The target was a DUF937 domain-containing protein from Thermaceae: MGMLDDLLKGAAGAGLVAVATKLINDNGGLGGLMDKFQKGGLGAVFGSWVSTGQNQPVSPDQVQQIVGSDQIAQIAAKLGLPADQVVAHLSQLLPQVVDKLTPNGQVSQASQEVDPNVIHQMLSQS

The starting design was an 81-residue minibinder: SPEEEAAFLYEILRGFLQGLLRGFRRAMRRLRSARAKRRLRRDVLRHLRRMLRRDRRAEGPGNPEMDALFAEYIRRIEAVP

Computed backbone of the complex, before any changes:
């Protein structure tokens, strides 16, 4: 495993943080994303990520339900990853991103735009 | 919408490239050997150029926004001391 491979793995993670951030921004922020999860029957899962308690996991299949199979395939092609790896990484990243954006256990309505660089920095400091 | 999908893929690629640049800068600060630095820069640039070629094949005639994005990050990689 060479140094290039380590850099590419980190870069792929950064790209997937951008996916998570884009999901939030495209749905009108965390409130809009929360509504999308509720419509998909996953409101309790999303709510656990906002609360100060333990986060409930989301499965790769549930991520695929929320994002869509065509979009997962396009992300996978762009990043050079297998699609099942994309959904697996997103299932791990989404709870972390939402949790970092809701440190007080509340969905903020003050800002609808989330910067992926800020999120990546926050996850690196955990 | 096709416009929204293109913007989404652009931001994903931008996130990837920014992460690669961030990691590359960190590695260059830690490397002590000029030979190792030159090898890593060459390997990273070769990989980026390969990604660009692959993207052009998949998109048909060149997408100027994607091409510009790759060109910017190639230039930034070249400029790291």
């Amino acid at each position: 495993m060479g140094m290039l491979d380590d850099l590419l793995k980190g870069a792929a993670g950064a790209g997937l943080v951008a996916v998570a951030t884009k999901l939030i921004n495209d749905n009108g922020g965390l409130g809009g994303l929360m509504d999308k999860f509720q419509k998909g029957g996953l409101g309790a899962v999303f709510g656990s990520w906002v609360s100060t308690g333990q986060n409930q996991p989301v499965s790769p299949d549930q991520v695929q339900q929320i994002v869509g199979s065509d979009q997962i395939a396009q992300i996978a092609a762009k990043l050079g990853l297998p699609a099942d790896q994309v959904v697996a990484h997103l299932s791990q990243l989404l709870p972390q991103v939402v949790d970092k954006l809701t440190p007080n256990g509340q969905v903020s309505q003050a800002s609808q735009e989330v910067d992926p660089n800020v999120i990546h920095q926050m996850l690196s400091q955990s | 919408s096709p416009e929204e999908e293109a913007a989404f893929l652009y931001e994903i690629l931008r996130g990837f490239l920014q992460g690669l640049l961030r990691g590359f800068r960190r590695a260059m600060r830690r490397l002590r050997s000029a030979r190792a630095k030159r090898r890593l820069r060459r390997d990273v640039l070769r990989h980026l150029r390969r990604m660009l070629r692959r993207d052009r094949r998949a998109e048909g005639p060149g997408n100027p926004e994607m091409d510009a994005l790759f060109a910017e990050y190639i230039r930034r990689i070249e400029a790291v001391p």

The site on the target was mostly helical. It included a nonpolar stretch from Met3 to Val19, a second patch around Lys78 and Leu79, and His120 near the C-terminus. The binder met it chiefly with its first two helices. All structures and outcomes described here were computed, and none has been tested in the laboratory.

## Round 1: Arg22 and His47

R22T/H47I replaced the binder's Arg22, which hydrogen-bonded to target His120, and His47, which lay against target Leu8. The predicted effect was negative. Ile47 reached target Leu4 as well as Leu8, but Thr22 found no lasting partner. The lost hydrogen bond may have outweighed the added packing, although either edit could have been responsible.

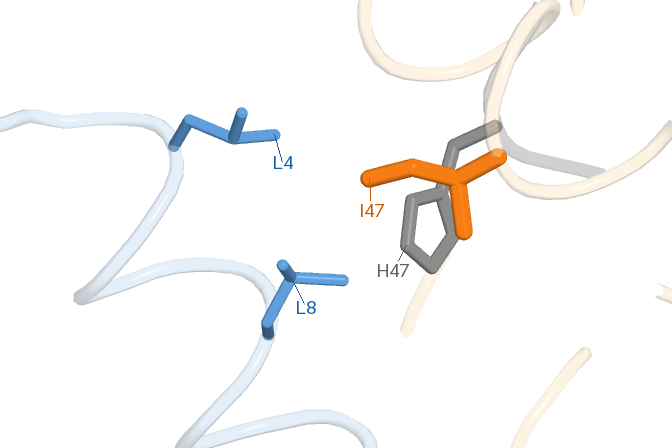
H47I beside target Leu4 and Leu8, with the old side chain gray, the new one orange and target residues blue. In every panel, a dashed line is a polar contact in that particular model; some don't hold up in repeat predictions, and the text doesn't count them.

## Round 2: Leu48

L48I changed a residue in the binder's second helix that had no steady contact with the target. The edit had a positive predicted effect and was carried forward. Ile48 also stayed clear of the target, so the contacts did not explain the gain.

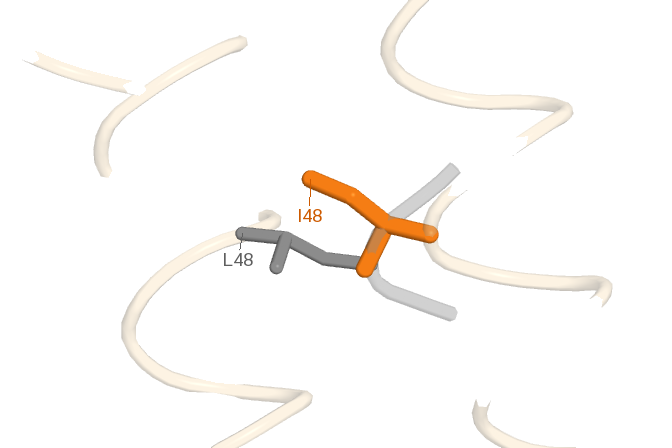
L48I, with no target residue near enough to be drawn.

## Round 3: Asp43

The binder's Asp43 only grazed target Leu4 before the edit D43T. The prediction was essentially unchanged, and aspartate stayed. Thr43 packed against Leu4, as its methyl group would allow, but this closer fit brought no evident benefit.

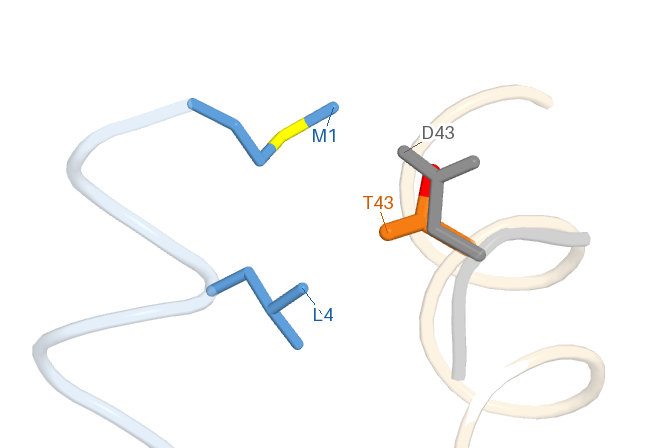
D43T with target Met1 and Leu4.

## Round 4: Leu20

L20E put a carboxylate in place of the binder's Leu20, which rested on target Leu7 and Ala11. The predicted effect was strongly negative compared with the best design so far. The variant could not be placed on the target with confidence. Burying a charge costs favorable interactions with water, and this nonpolar surface probably offered nothing in return.

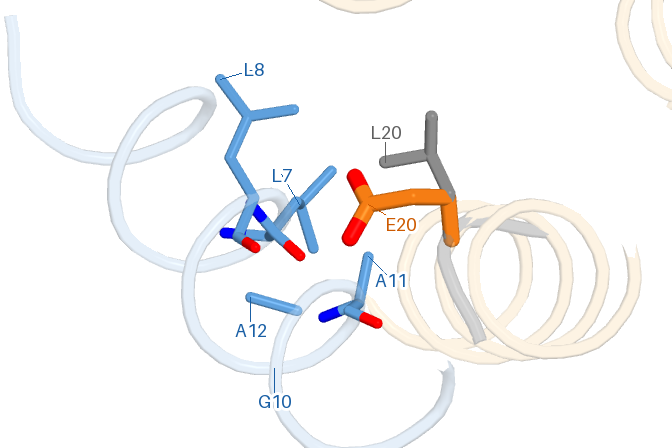
L20E laid onto the earlier design's pose, near target Leu7, Leu8 and Ala11.

## Round 5: Leu13 and Met51

L13Q/M51S made two binder residues polar: Leu13, which packed against target Lys78, and Met51, which touched target Leu79. The net predicted effect was neutral, and the pair was not kept. Gln13 only brushed Lys78, and Ser51 had no steady contact. These nonpolar contacts seemed dispensable, though new packing between binder Arg22 and target His120 may have compensated.

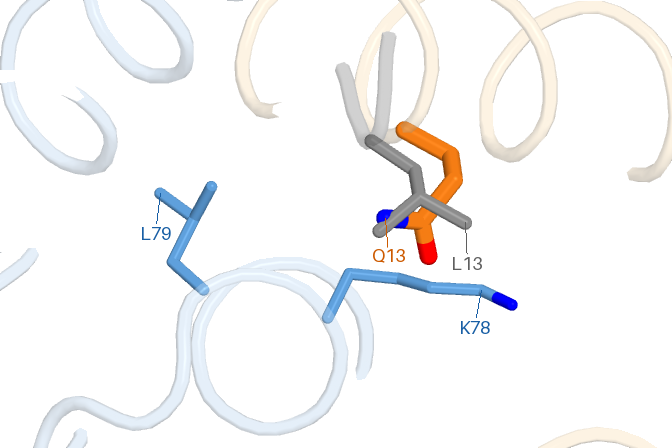
L13Q with target Lys78 and Leu79.

## Round 6: Leu9 and Phe16

L9K/F16W altered the binder's Leu9, which lay against target Gln74 and Lys78, and Phe16, which sat on target Ala11, Ala12 and Leu79. Together they had a large negative predicted effect. Lys9 made no lasting contact, while Trp16 touched Leu8 and Ala11 but lost Ala12 and Leu79. The binder also lost contacts with target Gln71, Gln74 and Ile75. Repulsion from Lys78, the larger ring, or both may have displaced the first helix.

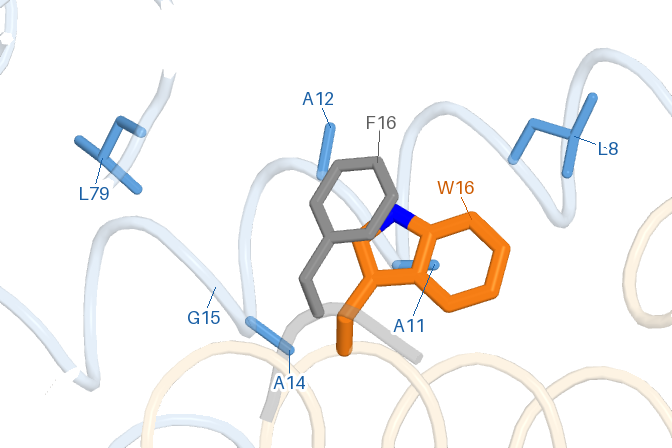
F16W among target Leu8, Ala11, Ala12 and Leu79.

## Round 7: Phe16 and Gly19

F16W/G19M enlarged the same binder phenylalanine along with Gly19, which lightly touched target Ala11 and Ala14. The predicted effect was sharply negative, and no reliable bound arrangement emerged. Glycine and alanine let helices approach closely, so added bulk on neighboring turns may have held the surfaces apart. The share due to each edit remained unknown.

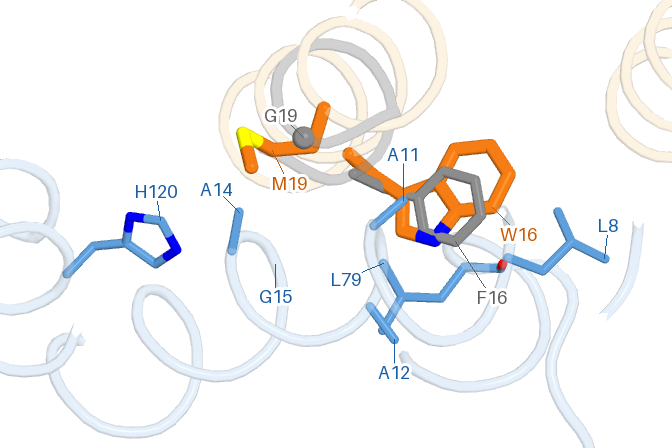
F16W/G19M with target Ala11, Ala12, Ala14 and Leu79.

## Round 8: Ile12 and Met66

In I12V/M66Q, the binder's Ile12 had packed against target Val19, Ile75 and Leu79, while Met66, in the third helix, had just reached target Lys78. The predicted effect was positive, and this variant became the best design so far. Val12 kept the Leu79 contact, and Gln66 hydrogen-bonded to Lys78. An amide oxygen is a good partner for lysine's ammonium group, which could explain the gain, but the smaller valine may also have contributed.

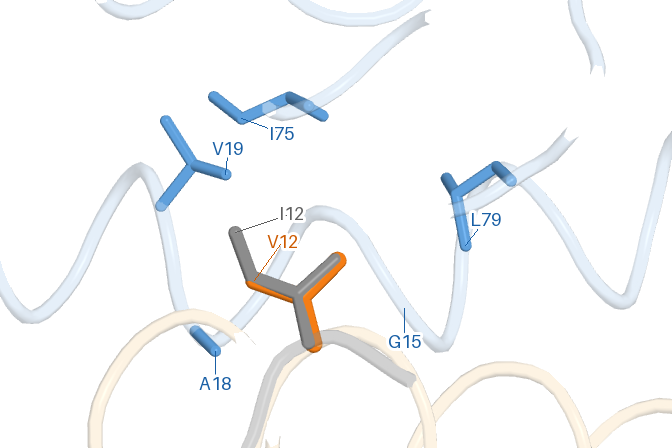
I12V with target Val19, Ile75 and Leu79.

## Round 9: Phe16

F16I exchanged the binder's aromatic ring over target Ala11, Ala12 and Leu79 for a branched aliphatic side chain. This single edit had a strongly negative predicted effect. The model no longer settled on a trustworthy complex. Because isoleucine is also hydrophobic, the position probably depended on the reach and flat shape of phenylalanine.

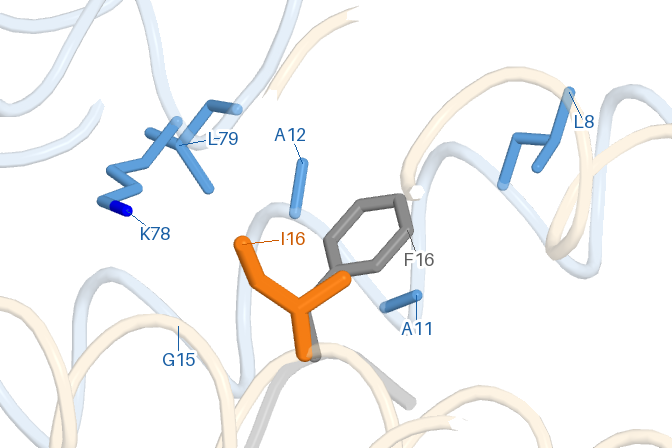
F16I with target Ala11, Ala12 and Leu79.

## Round 10: Gly15 and Phe70

G15F/F70M changed the binder's Gly15, which skimmed target Ala11, Ala14 and Gly15, and Phe70, which had no steady target contact. A positive effect was predicted, and both edits joined the best design so far. Phe15 packed against target Ala18, Pro116, Asn117 and His120, while Met70 remained outside the interface. Binder His47 also gained a hydrogen bond to the backbone of target Leu79, although the salt bridge from binder Glu59 to target Lys78 disappeared. The ring's reach toward the C-terminal helix was the likeliest benefit, but it was not tested alone.

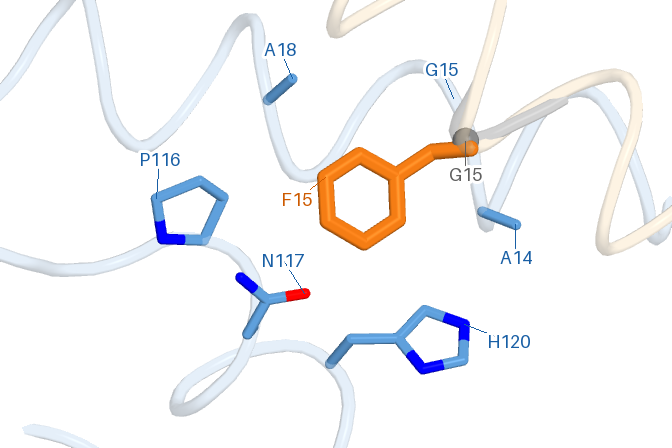
G15F with target Ala18, Pro116, Asn117 and His120.

## Round 11: Val12 and Phe15

V12A/F15E replaced the binder's Val12, by then against target Val19 and Leu79, and Phe15, which spanned from target Ala18 to His120. The predicted effect was negative and large. Ala12 of the binder scarcely reached its neighbors, and Glu15 retained only target Ala18. Losing nonpolar bulk at both positions, with a charge added beside alanine, probably loosened the fit.

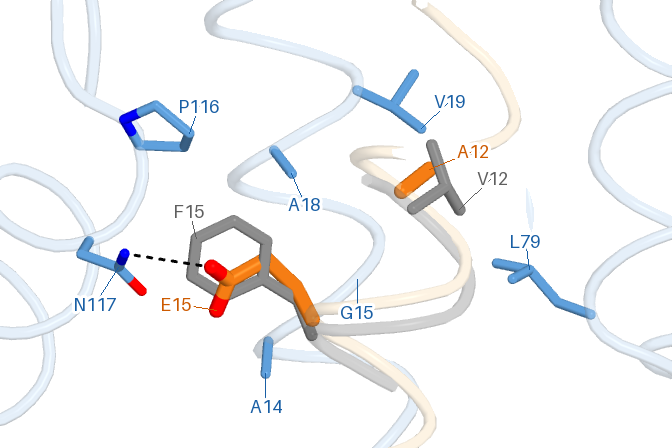
V12A/F15E with target Ala18, Val19, Leu79 and Pro116.

## Round 12: Phe15 and Gln66

F15A/Q66R removed the binder's ring from target Ala18, Pro116, Asn117 and His120, and replaced the glutamine bonded to target Lys78. The pair's predicted effect was negative. Ala15 made only glancing contacts, Arg66 put a positive charge near Lys78, and binder His47 lost its backbone hydrogen bond. Lost packing and charge repulsion were both plausible causes.

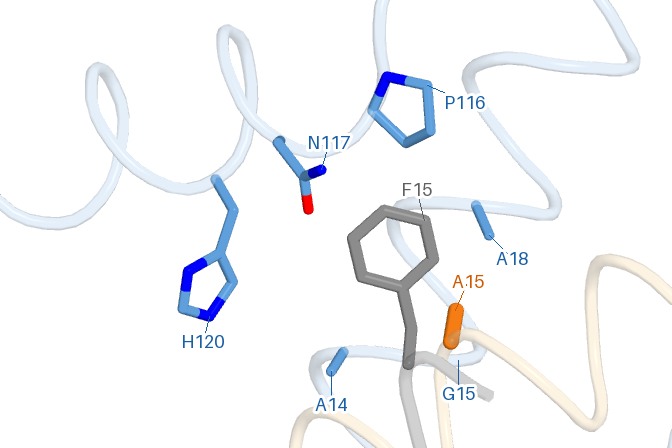
F15A with target Ala18, Pro116, Asn117 and His120.

## Round 13: Glu5 and Val12

E5Y/V12T edited the binder's Glu5, hydrogen-bonded to target Gln74, and Val12, which touched target Val19 and Leu79. The prediction hardly moved, and neither edit was retained. Tyr5 preserved the hydrogen bond and added packing against target Lys22 and Gln74. Thr12, similar to valine in shape, still met Leu79. Each replacement apparently did enough of the old job, though a gain and a loss could have canceled.

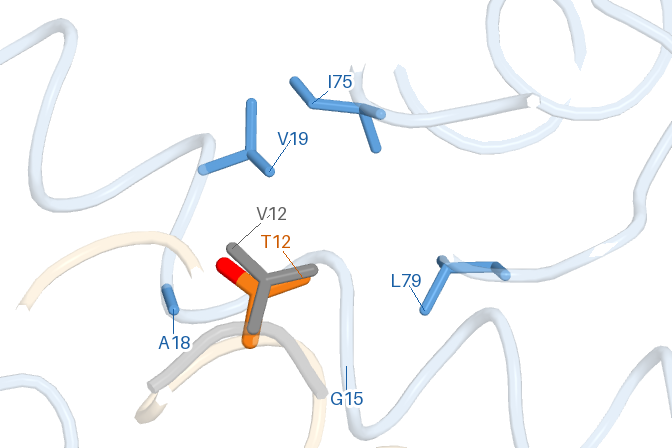
V12T with target Val19, Ile75 and Leu79.

## Round 14: Glu11

E11V removed the charge from the binder's Glu11, which was in marginal contact with target Ala18. No appreciable effect was predicted, so the best design so far stood. Val11 merely grazed target Ala18 and Pro116, suggesting that the position was too peripheral for hydrophobicity to help.

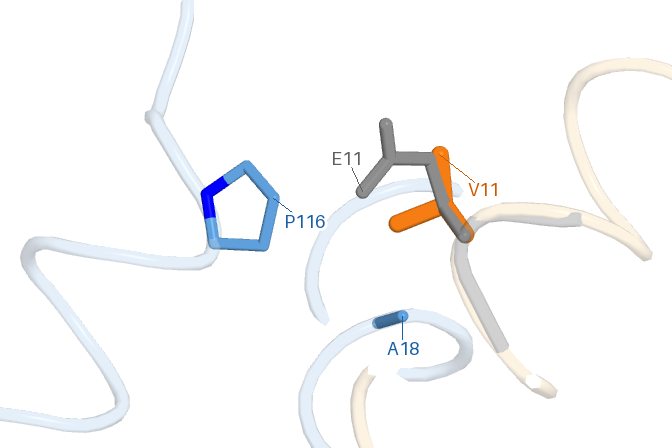
E11V with target Ala18 and Pro116.

## Round 15: Met51

M51K introduced a positive charge where the binder's Met51 packed against target Leu79. Here the predicted effect was negative. Lys51 hydrogen-bonded to the backbone of target Lys78, but binder His47 lost its contacts with target Leu79 and Gly80, and binder Asp43 left target Leu4. Since serine had been tolerated in round 5, in an earlier design and with another edit, the long charged side chain may have mattered more than the loss of methionine.

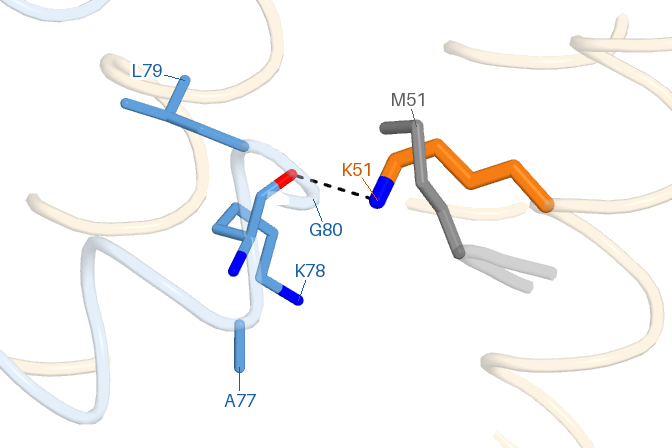
M51K with target Lys78, Leu79 and Gly80.

## Round 16: Phe16

F16L placed leucine where the binder's Phe16 contacted target Ala11, Ala12 and Leu79. The result was a large negative predicted effect. Leu16 kept Ala11 and Leu79 but missed Ala12, and the same Asp43 and His47 contacts vanished as in round 15. Like isoleucine, leucine probably could not fill the space that the ring occupied.

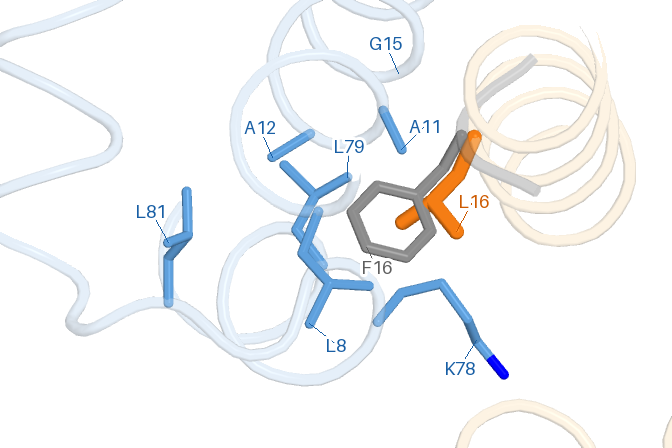
F16L with target Ala11, Ala12 and Leu79.

## The resulting design

The best design overall carried I12V/G15F/L48I/M66Q/F70M: SPEEEAAFLYEVLRFFLQGLLRGFRRAMRRLRSARAKRRLRRDVLRHIRRMLRRDRRAEGPGNPEQDALMAEYIRRIEAVP

It was predicted to be far better than the starting design, and its interface was modelled with confidence.

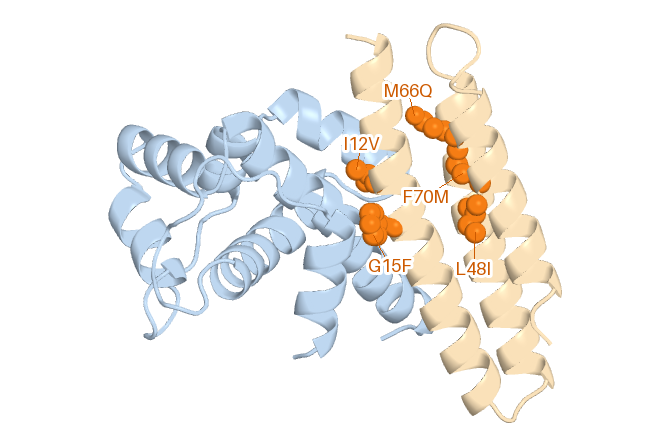
The final complex, with the target pale blue, the binder pale orange and the side chains that differ from the start as orange spheres.

The predictions favored a nonpolar face on the binder's first helix. The clearest preferences were for Phe16, against target Ala11, Ala12 and Leu79, and Leu20, against target Leu7 and Ala11. Paired edits also supported phenylalanine at binder position 15, reaching target Pro116 and His120, and a medium-sized branched residue at position 12. Binder Phe8, Phe24, Leu31 and Leu40 extended the packing but were never varied.

Around this core, the favored design met target Lys78 with a hydrogen-bond acceptor, Gln66, and a negative charge, Asp55, while its His47 bonded to the backbone of target Leu79. The predictions argued against glutamate at binder position 20, smaller aliphatic residues at 16 and lysine at 51. Less certainly, because the edits came in pairs, they disfavored extra bulk at 16 and 19, shrinking 12 and 15, and positive charges near target Lys78 at 9 or 66.